User: The target is an arginine transporter from Alphaproteobacteria.

Target sequence: MKTFAFAAALAVFSVPVIEAHAGPIESACLRSDRPGASRGLCGCIQNAADLTLTRGDQKQAARFFRDPHEAQEVRQSDRRRDAAFWERYRRFGATAEAFCS

Starting nanobody, numbered sequentially along the chain: EVQLVESGGGLVQAGGSLRLFCAASGFTLSDYDTAWLRQAPGKRREWVAYITYDGSTYTADSVRDRFTISRDNAKNTVSLQMNSLKPEDTAIYFCAAGRMLIPDDDEPYLLGGHWGQGTQVTVSS

Predicted complex (target, then binder):
């Protein structure tokens, strides 16, 4: 009787390690020339954004560092998309305030 | 010790003016973003004006043209000039300073910030 040995070739799927790039919030924070803008603080804010905001949200929120009136326009908008963004943005702000001192 | 102290509040007739002051000790306000906020009875706290570390100023639309924020770096103070006061301006006014403000038209989020205890402004009709 011939013994049949299956050599299972394990295909190791190499998931490419994508180096993390500074997200939109961290980049805007670090470029701001603020004396309080440190790698630690800006990274913490980005982590809060990653937990609470979509990537599109983060790009919009990064613009608010330069023009707070954009935040007011989005908040007062009737459009359902803008209302949903604002709810996520509030969670972002509260999360950052709680964890980034 | 680190401290913010507000002063200049009081009772004023409608149409009158007040100047609020916020004095910092233990840190340098020109390294911080500084805001005035207010809270009327039964309402959420709202921002009124802020001045960034580099001296740029922003004022809420509801008080634009009536209120002016400024900073005196030599005295380490921020002030709020309030003109043409209305009864709806009645509130407790707070000074707050943060290493960064995350803007919100009701209540900015302060990161690494300091808060004063507030000063009452009452505008009678």

All structures and binding effects here are computed, not measured.

What do the binder replacements D33W, Y58W and L111R do together?

Model: The variant is predicted to bind worse. Beforehand, binder D33 forms a salt bridge with target R34, Y58 rests on target P68, and L111 meets the target's nonpolar L41, I45 and A96. No reliable pose emerges afterward. Losing the bridge or burying a charge could hurt, but the effects cannot be separated.

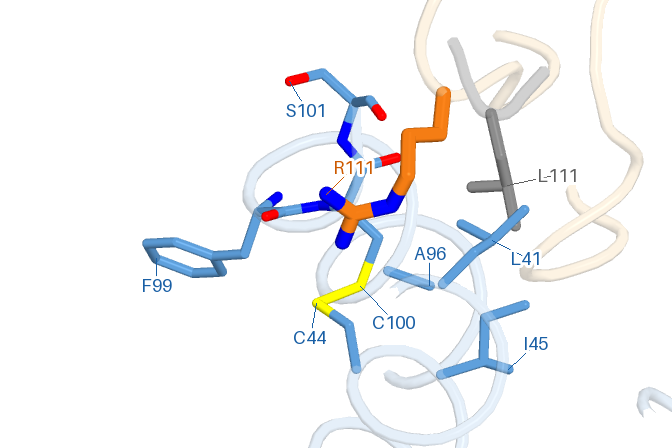
L111R overlaid on the earlier pose near target L41, I45 and A96, with the old side chain gray, the new orange and target residues blue. These views use one predicted model apiece and draw its polar contacts as dashes; the text goes by what most predictions agree on, which may be fewer bonds.

User: What about R99V, M100P and G112S?

Model: This step is computed to be unfavorable. Originally, R99 lies against target G36 and L41, M100 meets target R34 and F65, and G112 grazes target C100 and S101. The variant cannot be placed confidently, so lost reach and proline's backbone constraint are only possible causes.

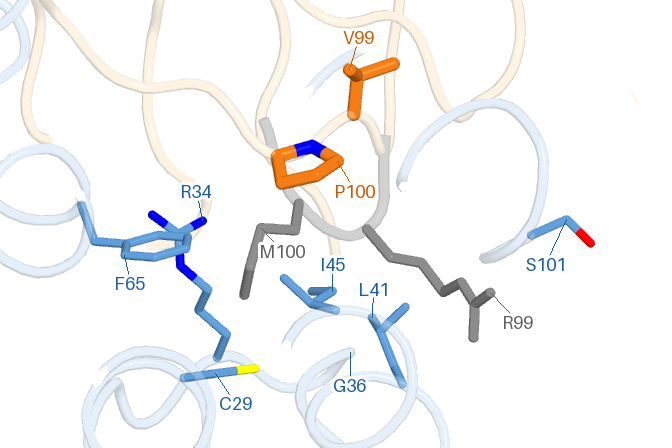
R99V and M100P overlaid on the earlier pose near target R34, L41 and F65.

User: And I102W alone?

Model: It is predicted to bind worse. I102 sits against target Y89 and F92. Tryptophan may be too bulky beside those rings, though there is no dependable pose to check.

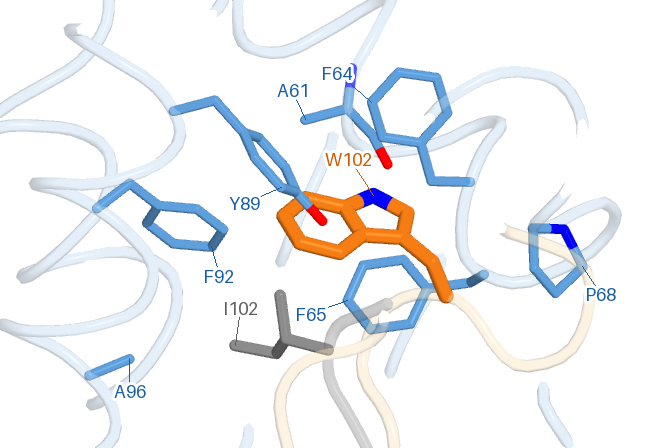
I102W overlaid on the earlier pose near target Y89 and F92.

User: How does L111V fare?

Model: It is predicted to bind far better and becomes the working design. In CDR3, valine keeps leucine's contacts with target L41, I45 and A96 and adds C100. Binder M100, I102 and D105 also gain target I45, G93 and Q76, respectively. The shorter side chain may let the whole loop settle closer to the helices.

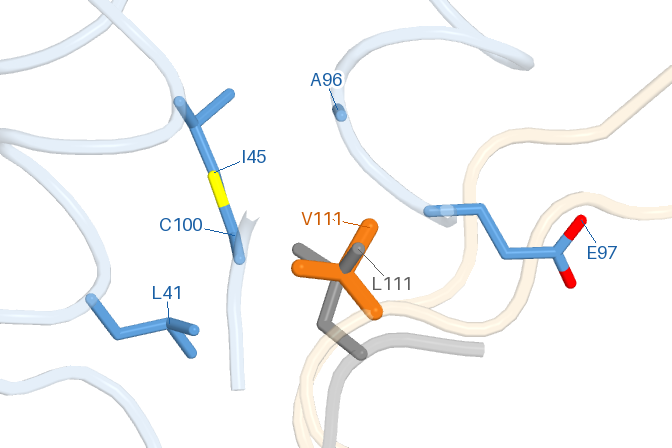
L111V among target L41, I45, A96 and C100.

User: What does D31I do?

Model: Predicted binding is about the same, and the replacement is not kept. Either side chain at this CDR1 position touches target P35, suggesting little preference for charge or hydrophobicity.

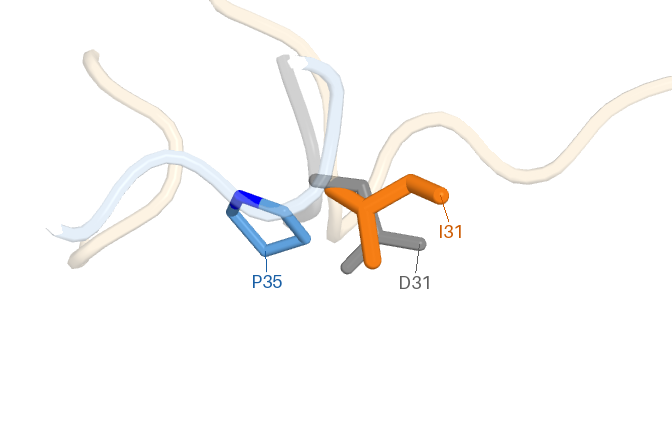
D31I beside target P35.

User: And D31I combined with P108V and G113A?

Model: The combination is computed to be favorable, and all three enter the working design. Position 31 still touches target P35, 108 still only brushes target E97, and 113 has no lasting contact. Binder D104 gains a salt bridge to target R90, while D105 loses target Q76. These contacts do not reveal which replacement helps.

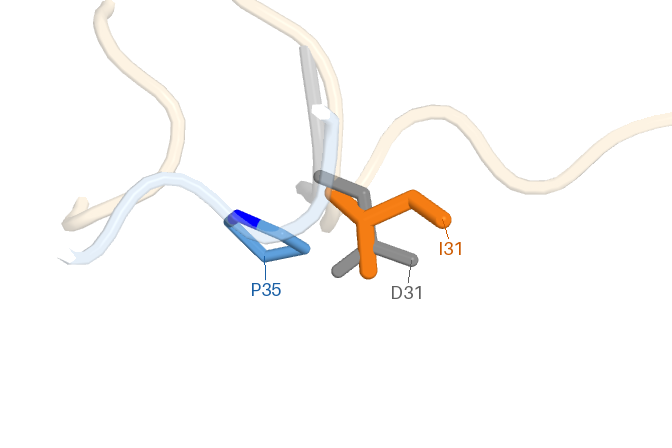
D31I, one of this step's replacements, beside target P35.

User: What happens with T52E?

Model: This variant is predicted to bind better and is carried forward. Threonine in CDR2 hardly reaches target R34, whereas the longer, negative glutamate forms a salt bridge with it, joining binder D33. That pairing plausibly explains the gain. Binder Y50 also gains a hydrogen bond to target H69 and W115 meets target E97, although the bridge to target R90 disappears.

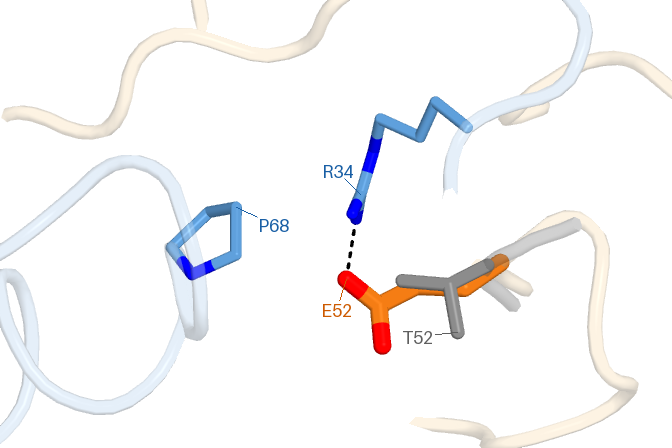
T52E near target R34 and P68.

User: How about D105P?

Model: It is computed to be unfavorable. Proline still touches target R75 and adds W86, but cannot keep aspartate's salt bridge to R75. Neighboring binder D104 also loses its backbone hydrogen bond to target Q72. The added packing apparently cannot replace these polar links.

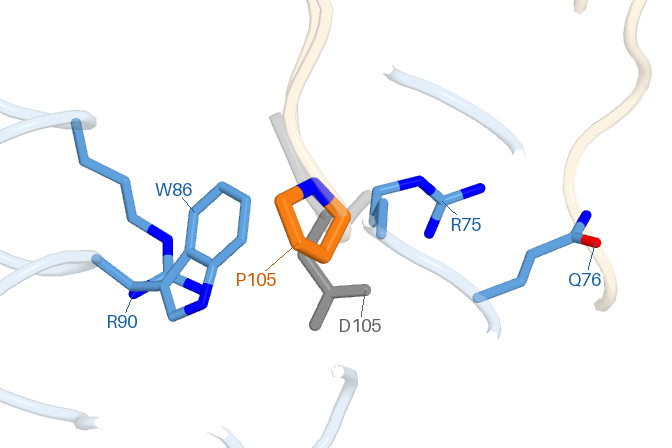
D105P near target R75 and W86.

User: What does R99I change?

Model: The nanobody is predicted to bind far worse. Isoleucine retains contact with target G36 and L41 but loses the hydrogen bond that arginine makes to the target's S101 backbone in the working design. Arginine's long reach and polar tip seem to matter beyond packing.

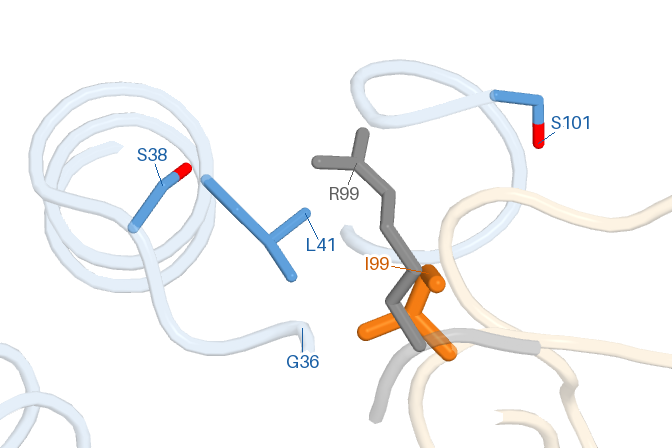
R99I near target G36, L41 and S101.

User: And D33N in the binder?

Model: That step is computed to be unfavorable. Aspartate lies against target R34 and forms a salt bridge, while asparagine holds no steady contact. Their sizes are similar, so the missing charge is the likely cause.

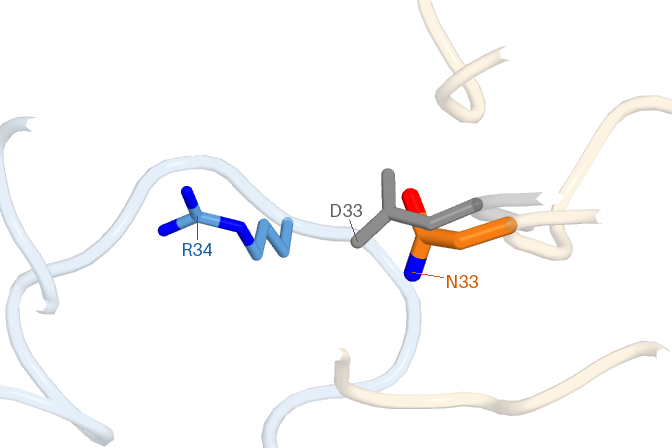
Binder D33N beside target R34.

User: What about I31D, R99S and I102L together?

Model: They yield a variant predicted to bind far worse. Position 31 keeps target P35. Serine at 99 retains target G36 but loses L41 and the S101 hydrogen bond, and leucine at 102 keeps target F65 and F92 but loses Y89 and G93. Either CDR3 replacement could contribute, and neither is isolated here.

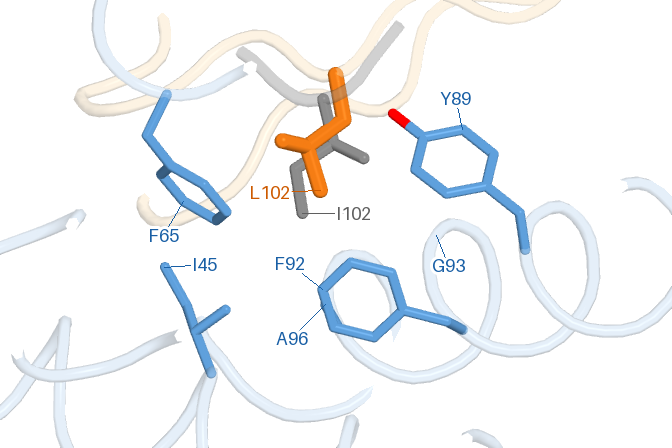
I102L near target F65, Y89, F92 and G93.

User: And D33M, R99S and Y109L?

Model: This set is computed to be strongly unfavorable. It removes the charge paired with target R34, the arginine reaching target S101, and the ring lying on target G93, A94 and E97. Without a trustworthy pose, the new contacts are unknown.

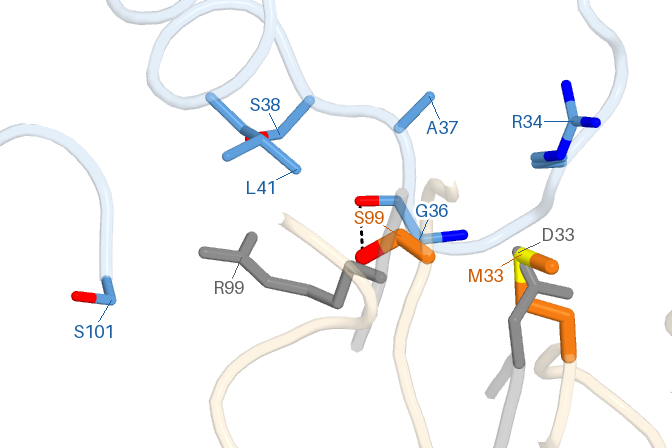
R99S and D33M near target R34, L41 and S101.

User: How do D104T, V111I and G112P fare?

Model: The result is predicted to bind far worse. Threonine at 104 trades the salt bridge to target R75 and a backbone hydrogen bond to Q72 for contacts with target W86, Y89 and R90. Isoleucine at 111 loses target L41 while adding E97 and S101. Proline, which has no backbone NH, loses glycine's backbone hydrogen bond with target C100. Any of these could share the blame.

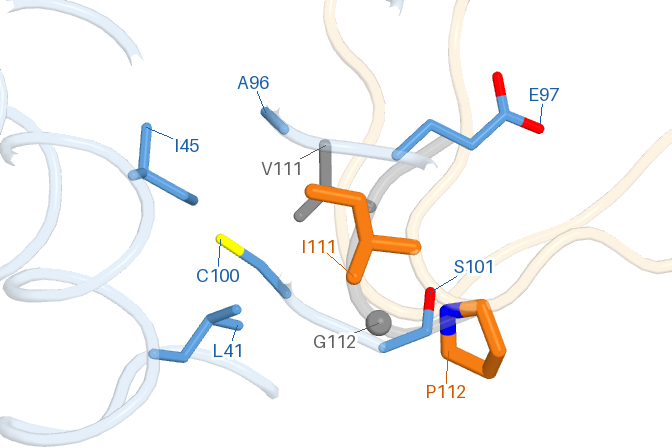
V111I and G112P near target L41, C100 and S101.

User: What does R99F do?

Model: It is computed to be highly unfavorable. Phenylalanine keeps target G36 and L41 and adds C29, R34, A37 and I45, but the S101 hydrogen bond goes and the pose shifts. Binder R45 loses its salt bridge to target E97, and Y50 its hydrogen bond to target H69. Accommodating the ring seems to cost more than it returns.

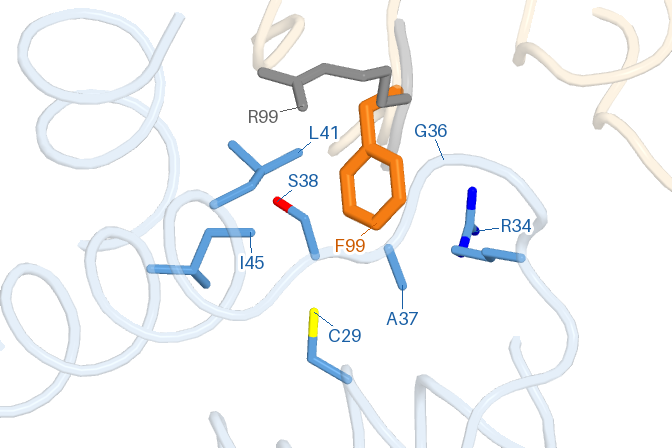
R99F among target C29, R34, L41 and I45.

User: And Y109I?

Model: With it, the design is predicted to bind far worse. Tyrosine covers target G93, A94 and E97, whereas isoleucine misses A94, and binder I102 also loses target G93. A flat ring probably suits the helix surface at these small residues better than a branched chain.

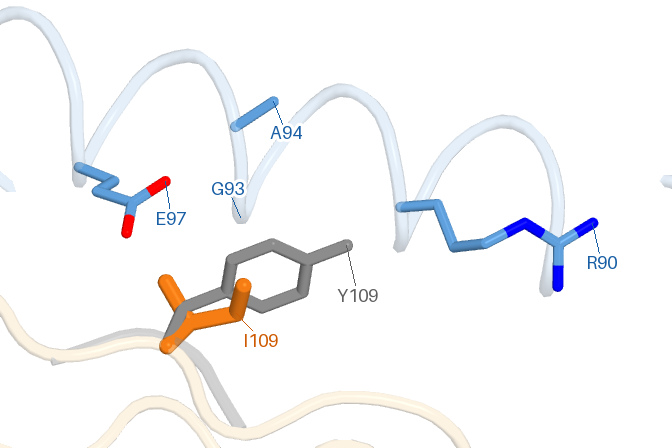
Y109I against target G93, A94 and E97.

User: What about P103Y?

Model: It is computed to be roughly neutral, so the working design keeps proline. Tyrosine retains target P68 and Q72, adds H69 and a hydrogen bond to Q72, and loses the backbone bond to Y89. Binder D106 gains a salt bridge to target R90 as D105 loses one to target R75. Gains and losses may cancel.

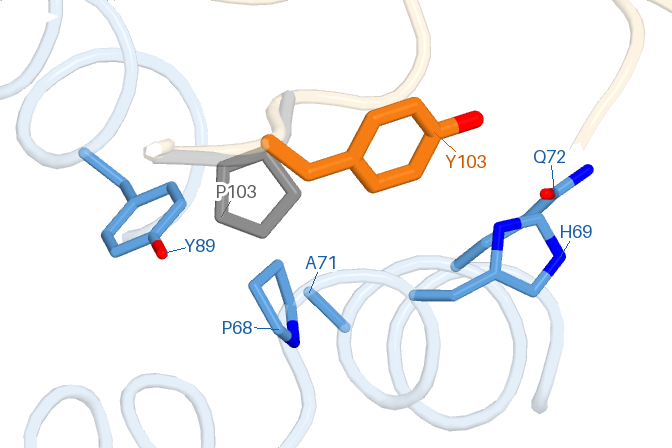
P103Y near target P68, H69 and Q72.

User: And E52T, Y53R and V111L?

Model: This variant is predicted to bind far worse. It undoes two favorable replacements, giving up E52's bridge to target R34 and valine's fit by target L41 and C100. It also swaps Y53, which rests on target D33, R34 and P35, for a positive residue that R34 might repel. No reliable pose is available to test that idea.

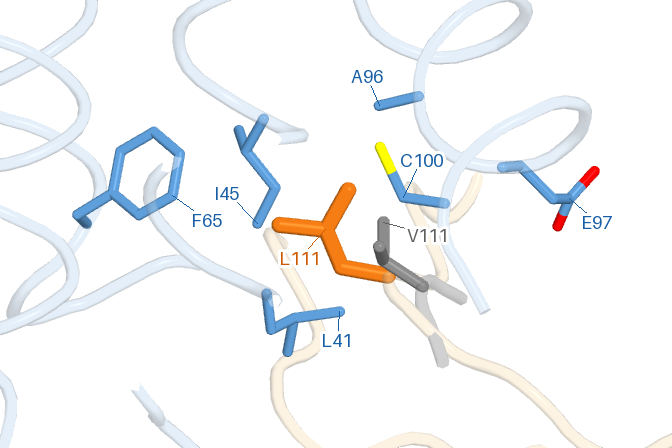
V111L overlaid on the earlier pose near target L41, I45 and A96.

User: Which design ranks highest overall?

Model: The working design carrying D31I, T52E, P108V, L111V and G113A. It is predicted to bind far better than the start, with moderate confidence in its modelled interface.

Its sequence: EVQLVESGGGLVQAGGSLRLFCAASGFTLSIYDTAWLRQAPGKRREWVAYIEYDGSTYTADSVRDRFTISRDNAKNTVSLQMNSLKPEDTAIYFCAAGRMLIPDDDEVYLVGAHWGQGTQVTVSS

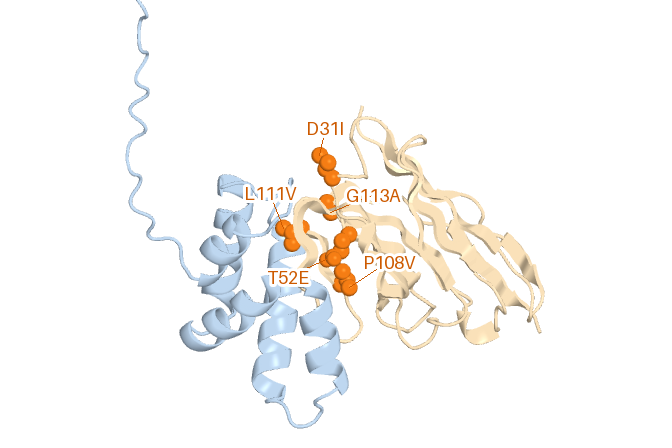
The whole final complex, with the target pale blue, the binder pale orange and side chains differing from the start as orange spheres.

User: What does this target want from a binder?

Model: The predictions favor acidic residues facing the target's arginines: binder 33 and 52 at R34, and 105 and probably 104 at R75. Elsewhere in CDR3, they favor arginine at 99 to reach the target's S101 backbone, isoleucine at 102 against its aromatic residues, tyrosine at 109 along its helix, and compact valine at 111 in its nonpolar patch. Binder positions 31 and 103 appear more tolerant.

They disfavor removing those acidic charges, hydrophobic substitutes at 99, tryptophan at 102, losing the ring at 109, and leucine at 111. Extra packing is a poor trade when it displaces the salt bridges and hydrogen bonds that appear to hold the pose.